# Mutating a nanobody against a Barnesiella acyl carrier protein

The surface that this nanobody covered on the acyl carrier protein of Barnesiella was largely helical. It combined a methionine-rich hydrophobic patch with a run of glutamates on one side and aromatic side chains on the other. All structures and effects on binding described here were computed from a model's assessment of the interface, and none was measured.

Target sequence: MEENRFVQLVAGMLYRTDRDSVTPETRYKGLKEWNFLFEVSLAMMLEEEYHVEVTPEDFSSTGTLDELFRRVCAPRLVNKD

Starting nanobody: DVQLVESGGGLVQPGGSLRLSCAASGFTSSLKIMGWFRQAPGKEREFIGAITVRTGSTYYAISERGRFTISRDNSKNTLYLQMNSLRPEDTAVYYCAAVDRYIFILEIAEQYAYWGQGTLVTVSS

Folding the sequences together gives this model.
């Protein structure tokens, strides 16, 4: 539930990618929109929605949206069913 | 449904300081990002910086190098731009902008949904 909302928020930021094609398994650095400026926008979204601190290492250490969300928001997700 | 009104512009001497305000009203609970832009005569609109509405994280255009500070008073729905060490090149109309969704690139003016009418800042001897 929480991860699906994150995936939908990311999809809503895109304008060149079919929003229905975005899934937790999407490799976000392969998106047409991906660049350093998009990385800043994504960090600000995570910080605003989930009240977390996001670092460059969070992006360098992950490849999929699922991995990114779990790395940044892990304590809030571990027990959610 | 969201209205933005800038104030605080005026004439200031080089080296001076000025604080601009942007009062937000209407259906403001959905806003995610607010930002400041400016437009000098004969030039394209220029991004200054943006702030996340609830958490207050800021991002500045690289060119602003610490002279300008963006802040927000959540209790008053008011965005501020503190401008220090002003130069004649800072003469411009300053615009407040806001959007109720997360946007692809913060610096792209067309992604902001709501705009104020602007406040004029003139830096001159």
């Amino acid at each position: 539930m929480e991860e699906n909302r994150f995936v939908q928020l990311v999809a809503g930021m895109l304008y060149r990618t079919d929003r229905d094609s975005v899934t937790p398994e999407t490799r976000y650095k392969g998106l047409k929109e991906w660049n350093f400026l998009f990385e800043v926008s994504l960090a600000m979204m995570l910080e605003e929605e989930y009240h977390v601190e996001v670092t460059p290492e969070d992006f360098s250490s992950t490849g999929t949206l699922d991995e990114l969300f779990r790395r940044v928001c892990a304590p809030r997700l571990v027990n959610k069913d | 449904d969201v209205q933005l009104v800038e104030s605080g512009g005026g004439l200031v001497q080089p080296g001076g300081s000025l604080r601009l305000s942007c009062a937000a009203s209407g259906f403001t609970s959905s806003l995610k990002i607010m930002g400041w832009f400016r437009q000098a005569p004969g030039k394209e609109r220029e991004f200054i910086g943006a702030i996340t509405v609830r958490t207050g994280s800021t991002y500045y255009a690289i060119s602003e190098r610490g002279r300008f500070t963006i802040s927000r008073d959540n209790s008053k729905n008011t965005l501020y731009l503190q401008m220090n060490s002003l130069r004649p090149e800072d003469t411009a109309v300053y615009y407040c902008a806001a959007v109720d969704r997360y946007i692809f690139i913060l610096e792209i003016a067309e992604q902001y949904a709501y705009w104020g009418q602007g406040t004029l800042v003139t830096v001159s001897s």

Residues are numbered sequentially along each chain, not by an antibody scheme. Initially, the nanobody's CDR2 loop gathered hydrogen bonds around target Glu48, while Lys32 in CDR1 paired with target Glu49. In CDR3, Tyr102 lay against target Leu9, Met13 and Met45, and Leu106 against target Met44. Every mutation was made in the nanobody, and each mutant was built from and compared with the best design so far.

## 1. F104L

Phe104 in CDR3 rested against target Tyr15, Glu33 and Phe38, with its backbone hydrogen-bonded to Ser41. Leucine was predicted to be harmless but no improvement, so the starting design stayed. Leu104 kept the same partners, suggesting that they did not require an aromatic ring.

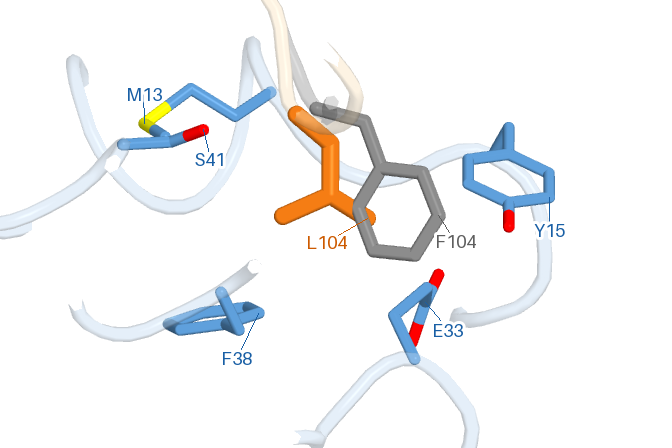
F104L beside target Tyr15, Glu33 and Phe38, with the old side chain gray, the new one orange and target residues blue. Throughout, dashed lines are the polar contacts of just the one model drawn; the description keeps to bonds found in a majority of the models.

## 2. Y59V + F104Q

Tyr59 in CDR2 covered target Val40 and Met44, while Phe104 met target Tyr15, Glu33 and Phe38. The double mutant was a poorer predicted binder. It could not be placed reliably on the target, so its contacts were unknown and neither mutation could be singled out.

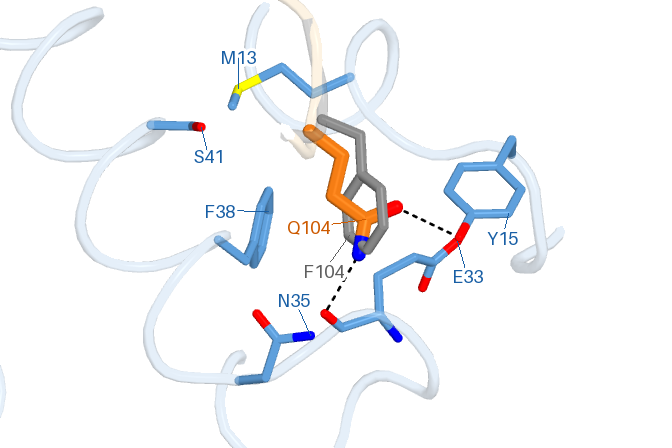
F104Q near target Tyr15, Glu33 and Phe38.

## 3. K32N + F104K

Asparagine replaced Lys32, the salt-bridge partner of target Glu49, and lysine replaced Phe104 beside the target's aromatic rings. This combination was computed to be highly unfavorable. No dependable binding arrangement emerged, leaving the missing charge pair and the cost of burying lysine as possible causes.

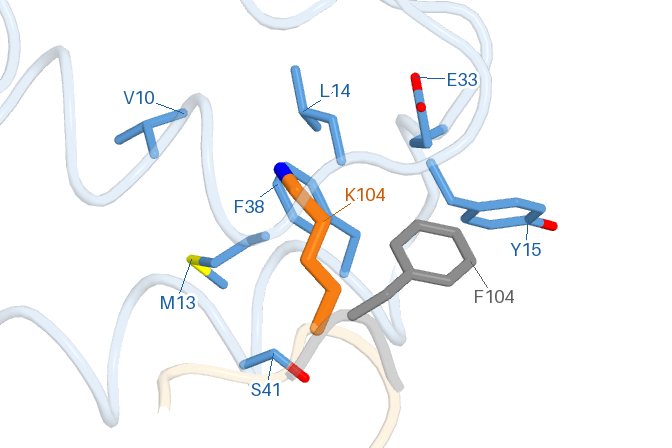
F104K, laid onto the earlier design's pose, among target Met13, Tyr15, Glu33 and Phe38.

## 4. T55R + F104G

Thr55 in CDR2 hydrogen-bonded to target Glu48 and touched His51, and the Phe104 ring lay against target Tyr15, Glu33 and Phe38. The mutant was a far better predicted binder and became the best design so far.

Arg55 lay along target Glu47 and bonded to the backbone of Val52. Gly104 kept the bond to target Ser41 and added a backbone-to-backbone bond with Met13, while nanobody Arg101 reached the backbone of target Gly12. Removing the ring may have let CDR3 settle closer, although either mutation could have contributed.

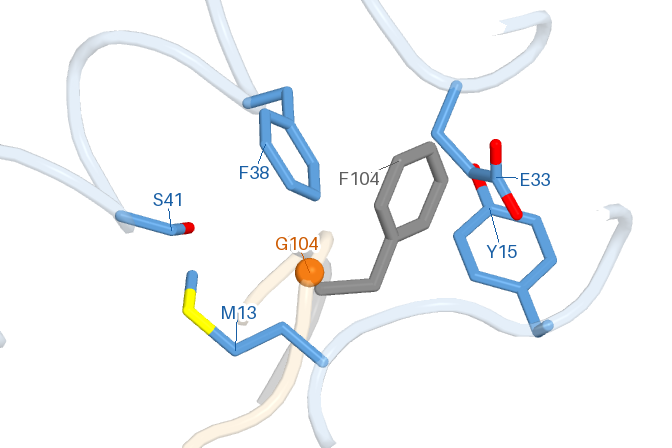
F104G with target Met13, Tyr15, Phe38 and Ser41.

## 5. I105N

Ile105 in CDR3 now touched target Tyr15 and Leu37. Asparagine was predicted to be helpful and was carried forward. It kept both partners, while nanobody Tyr59 and Glu107 gained contact with target Leu37 and the backbone of nanobody Ile103 bonded to target Ser41. A side chain without isoleucine's branch next to the backbone perhaps allowed its neighbors a better fit.

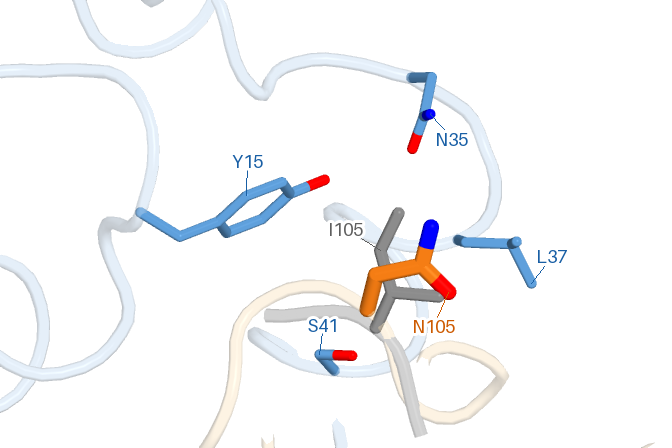
I105N beside target Tyr15 and Leu37.

## 6. T52S + G104F

Thr52 in CDR2 touched target Met44 and both touched and hydrogen-bonded to Glu48. Gly104 bonded through its backbone to target Met13 and Ser41. Replacing both gave a far poorer predicted binder.

The hydrogen bonds survived, but Ser52 no longer packed against target Glu48. Phe104 regained its former partners, while nanobody Asn105 and Ile108 lost target Tyr15. The ring may have displaced these neighbors, though the missing threonine methyl could also have mattered.

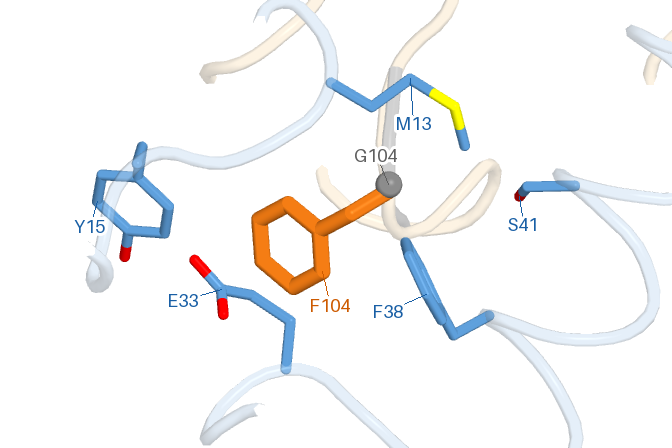
G104F among target Met13, Tyr15, Glu33 and Phe38.

## 7. S57I + G104I

Isoleucines replaced Ser57 in CDR2, which only grazed target Met44 and Glu47, and Gly104, the backbone partner of target Met13 and Ser41. The pair was computed to be unfavorable. Both new side chains made packing contacts, yet the backbone bond to target Met13 disappeared. The added packing apparently could not make up for a disturbed loop fit.

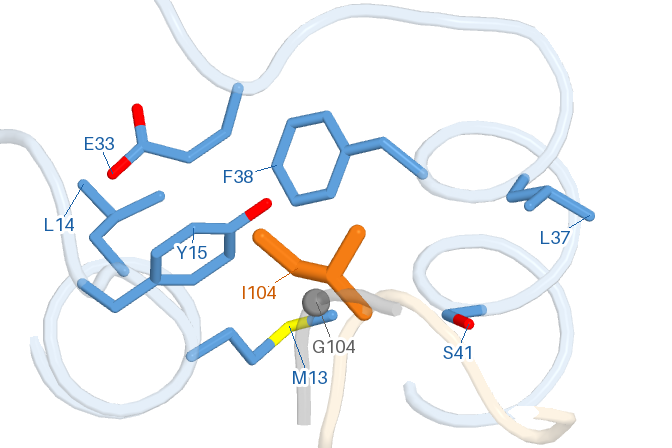
G104I with target Met13, Leu14, Tyr15 and Phe38.

## 8. V53G + G104R

Val53 in CDR2 had only light contact with target Glu48, while Gly104 bonded to target Met13 and Ser41. Together, the mutations were predicted to be very harmful. Gly53 still brushed its partner, but Arg104 lost both backbone bonds and took up contact with target Tyr15 as nanobody Asn105 and Ile108 lost it. Crowding in CDR3 was plausible, as was extra flexibility in CDR2.

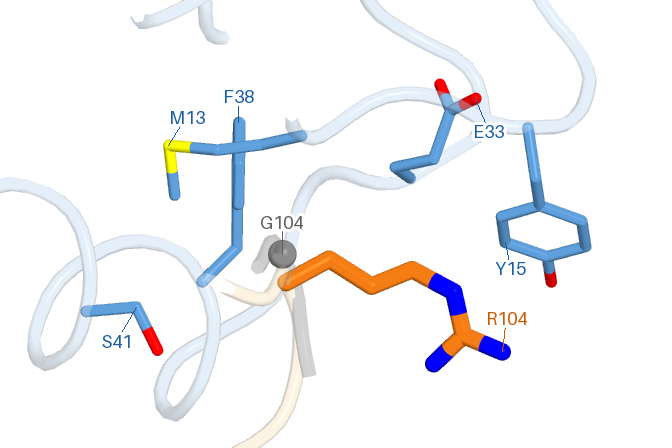
G104R beside target Tyr15, Glu33 and Phe38.

## 9. R55G + A113D

Arg55 lay across target Glu47 and Glu48 and bonded to the Val52 backbone, whereas Ala113 in CDR3 had no lasting target contact. A poorer predicted binder resulted. Gly55 retained only a backbone bond to target Glu48, and the bonds from nanobody Arg101 to target Gly12 and from nanobody Gly104 to target Ser41 vanished. Lost packing was a likely cause, though Asp113 might have acted indirectly.

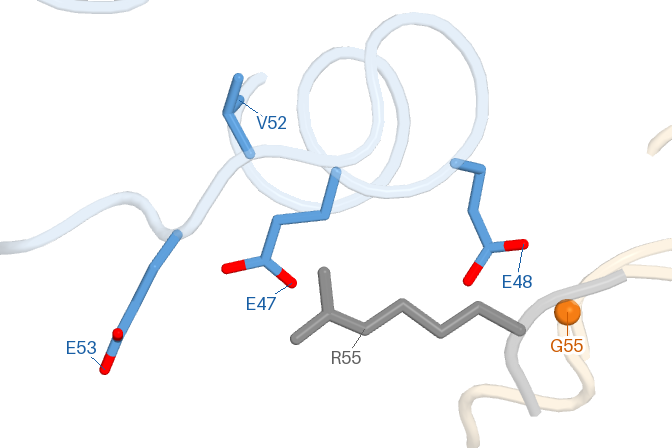
R55G near target Glu47, Glu48 and Val52.

## 10. R55K + G104T

Lysine preserved the charge of Arg55, which met target Glu47, Glu48 and Val52, while threonine added a branched side chain where Gly104 met target Met13 and Ser41. The combination was computed to be unfavorable. Lys55 held only target Glu48. Thr104 traded glycine's backbone bonds for one to target Phe38, and nanobody Asn105 and Ile108 lost target Tyr15, suggesting that even a small side chain could disturb the loop.

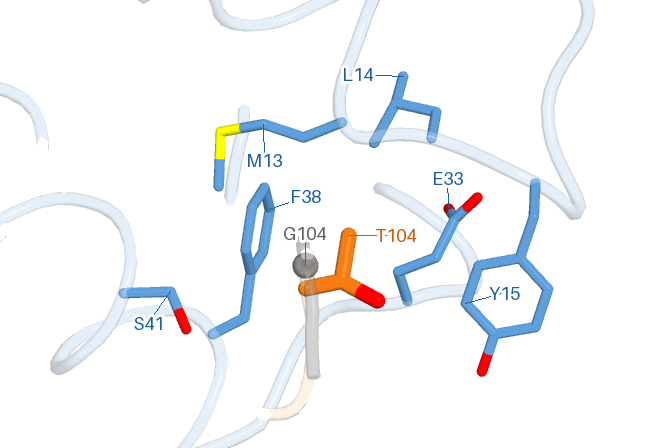
G104T among target Met13, Leu14, Tyr15 and Phe38.

## 11. T58M

Thr58 in CDR2 made only glancing contact with target Met44. Methionine left predicted binding about the same and was not kept. The longer side chain found no stable partner, consistent with a position at the margin of the interface.

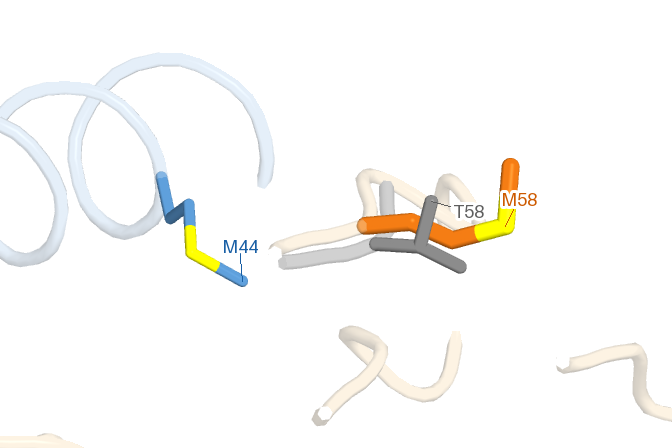
T58M near target Met44.

## 12. R55F + Q111L

Arg55 spanned target Glu47 and Glu48 and reached the Val52 backbone, while Gln111 in CDR3 touched target Tyr15. This mutant was a better predicted binder and took over as the best design so far.

Phe55 covered both glutamates without bonding to target Val52, and Leu111 stayed against target Tyr15. Nanobody Ser57 gained contact with target Met44, and Gly104 exchanged its bond to target Ser41 for one to the Phe38 backbone. Nonpolar packing at either mutated site may have helped, and a positive charge at position 55 appeared dispensable.

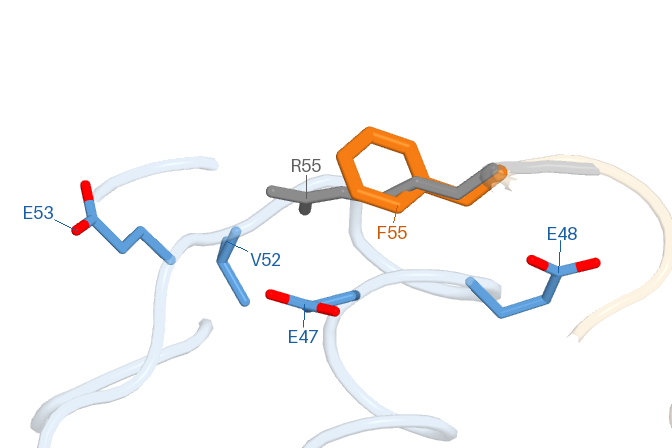
R55F beside target Glu47, Glu48 and Val52.

## 13. G104F

Gly104 now bonded to the backbones of target Met13 and Phe38. Phenylalanine, introduced alone, was predicted to be harmful. Its ring met target Tyr15, Glu33 and Phe38, but the backbone bond to Phe38 was lost, and nanobody Asn105 and Ile108 left target Tyr15. This isolated a preference for glycine, probably because it let the surrounding loop lie close to the target.

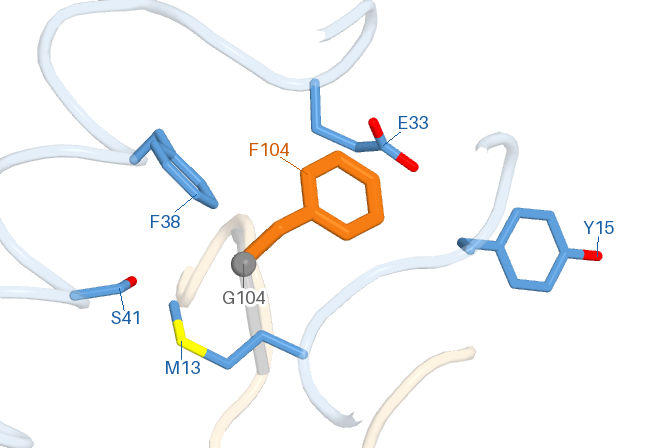
G104F with target Met13, Tyr15, Glu33 and Phe38.

## 14. E107Y

Glu107 in CDR3 leaned on target Leu37. Tyrosine was computed to be neutral and was not adopted. It kept that contact, while nanobody Ser57 lost target Met44. The negative charge therefore seemed unimportant here.

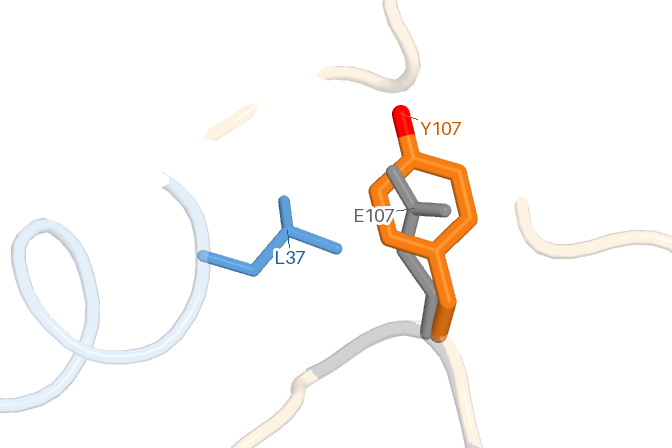
E107Y beside target Leu37.

## 15. T28I + I103L

Thr28 in CDR1 had no consistent target partner, and Ile103 in CDR3 bonded through its backbone to target Ser41. Predicted binding hardly changed, and neither mutation was kept. Ile28 remained unengaged and Leu103 preserved the bond, as might be expected of a backbone interaction.

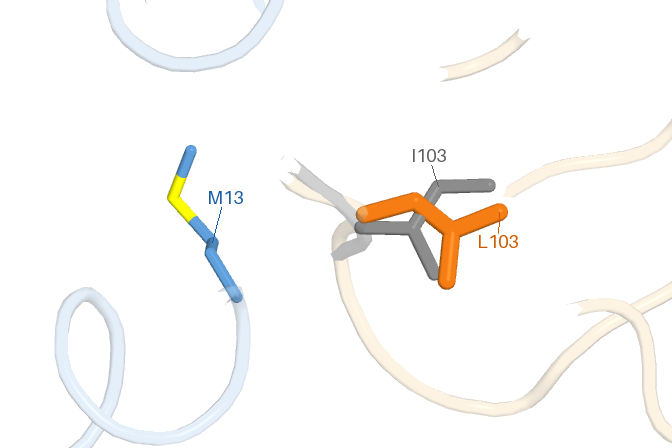
I103L near target Met13.

## 16. E107L

Leucine replaced Glu107 where it touched target Leu37. The mutation was predicted to be harmless but offered no gain, so glutamate stayed. Leu107 maintained the contact, while nanobody Phe55 shifted from target Glu47 to His51. Position 107 appeared to tolerate quite different chemistries.

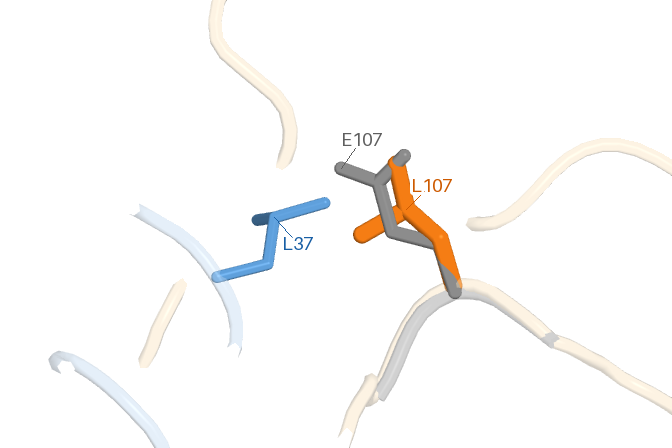
E107L beside target Leu37.

## 17. T58F + R101Y

Thr58 skimmed target Met44, and Arg101 in CDR3 bonded to the target Gly12 backbone while lying near the like charge of target Arg19. The pair was computed to be about neutral and was not carried forward. Phe58 remained marginal, and Tyr101 made no persistent contact. Relief of charge repulsion may have offset the lost hydrogen bonding.

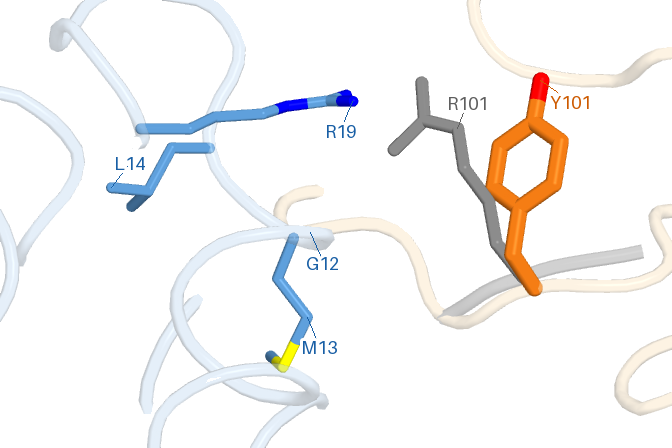
R101Y near target Gly12 and Arg19.

## 18. G104L + N105W

Gly104 bonded to the backbones of target Met13 and Phe38, and neighboring Asn105 touched target Tyr15 and Leu37. Enlarging both produced a far poorer predicted binder. Leu104 exchanged those bonds for one to target Ser41, Trp105 met target Tyr15 and Glu33, and nanobody positions 105 and 107 both lost target Leu37. The combined bulk probably forced the loop out of its close fit.

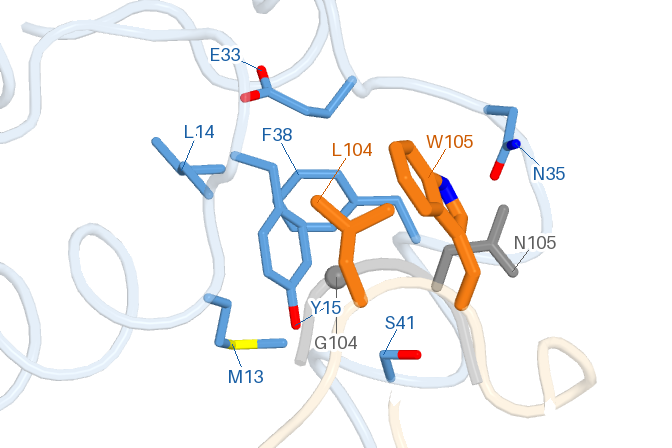
G104L + N105W among target Met13, Tyr15, Glu33 and Phe38.

## What the target wants from a binder

The best design overall was mutant 12, a far better predicted binder than the start, with a confidently modelled interface. It carried T55F + F104G + I105N + Q111L.

Final sequence: DVQLVESGGGLVQPGGSLRLSCAASGFTSSLKIMGWFRQAPGKEREFIGAITVRFGSTYYAISERGRFTISRDNSKNTLYLQMNSLRPEDTAVYYCAAVDRYIGNLEIAELYAYWGQGTLVTVSS

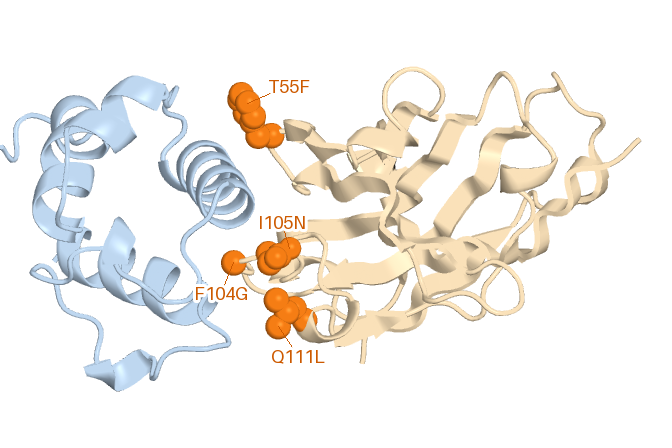
The final complex, with the target pale blue, the nanobody pale orange and side chains that differ from the start as orange spheres.

The predictions favored a CDR3 that met the target with its backbone. Glycine at nanobody position 104 bonded to target Met13 and Phe38, leaving target Tyr15 to nanobody Asn105, Ile108 and Leu111. Asparagine was preferred to isoleucine at 105. In CDR2, the favored designs had a side chain at 55 large enough to cover target Glu47 and Glu48, with no evident need for a positive charge, although this position was never varied alone.

The rest of the modelled interface rested on the salt bridge from nanobody Lys32 to target Glu49, hydrogen bonds from nanobody Thr52 and the CDR2 backbone to target Glu48, and nanobody Tyr59, Tyr102 and Leu106 over the hydrophobic patch. Their individual contributions were not isolated. Nanobody positions 28, 58, 101, 103 and 107 accepted the mutations tried without predicted gain.

Above all, the predictions argued against a side chain at nanobody position 104. Once glycine was present, every mutant that replaced it was a poorer predicted binder, even when the new residue made packing contacts of its own.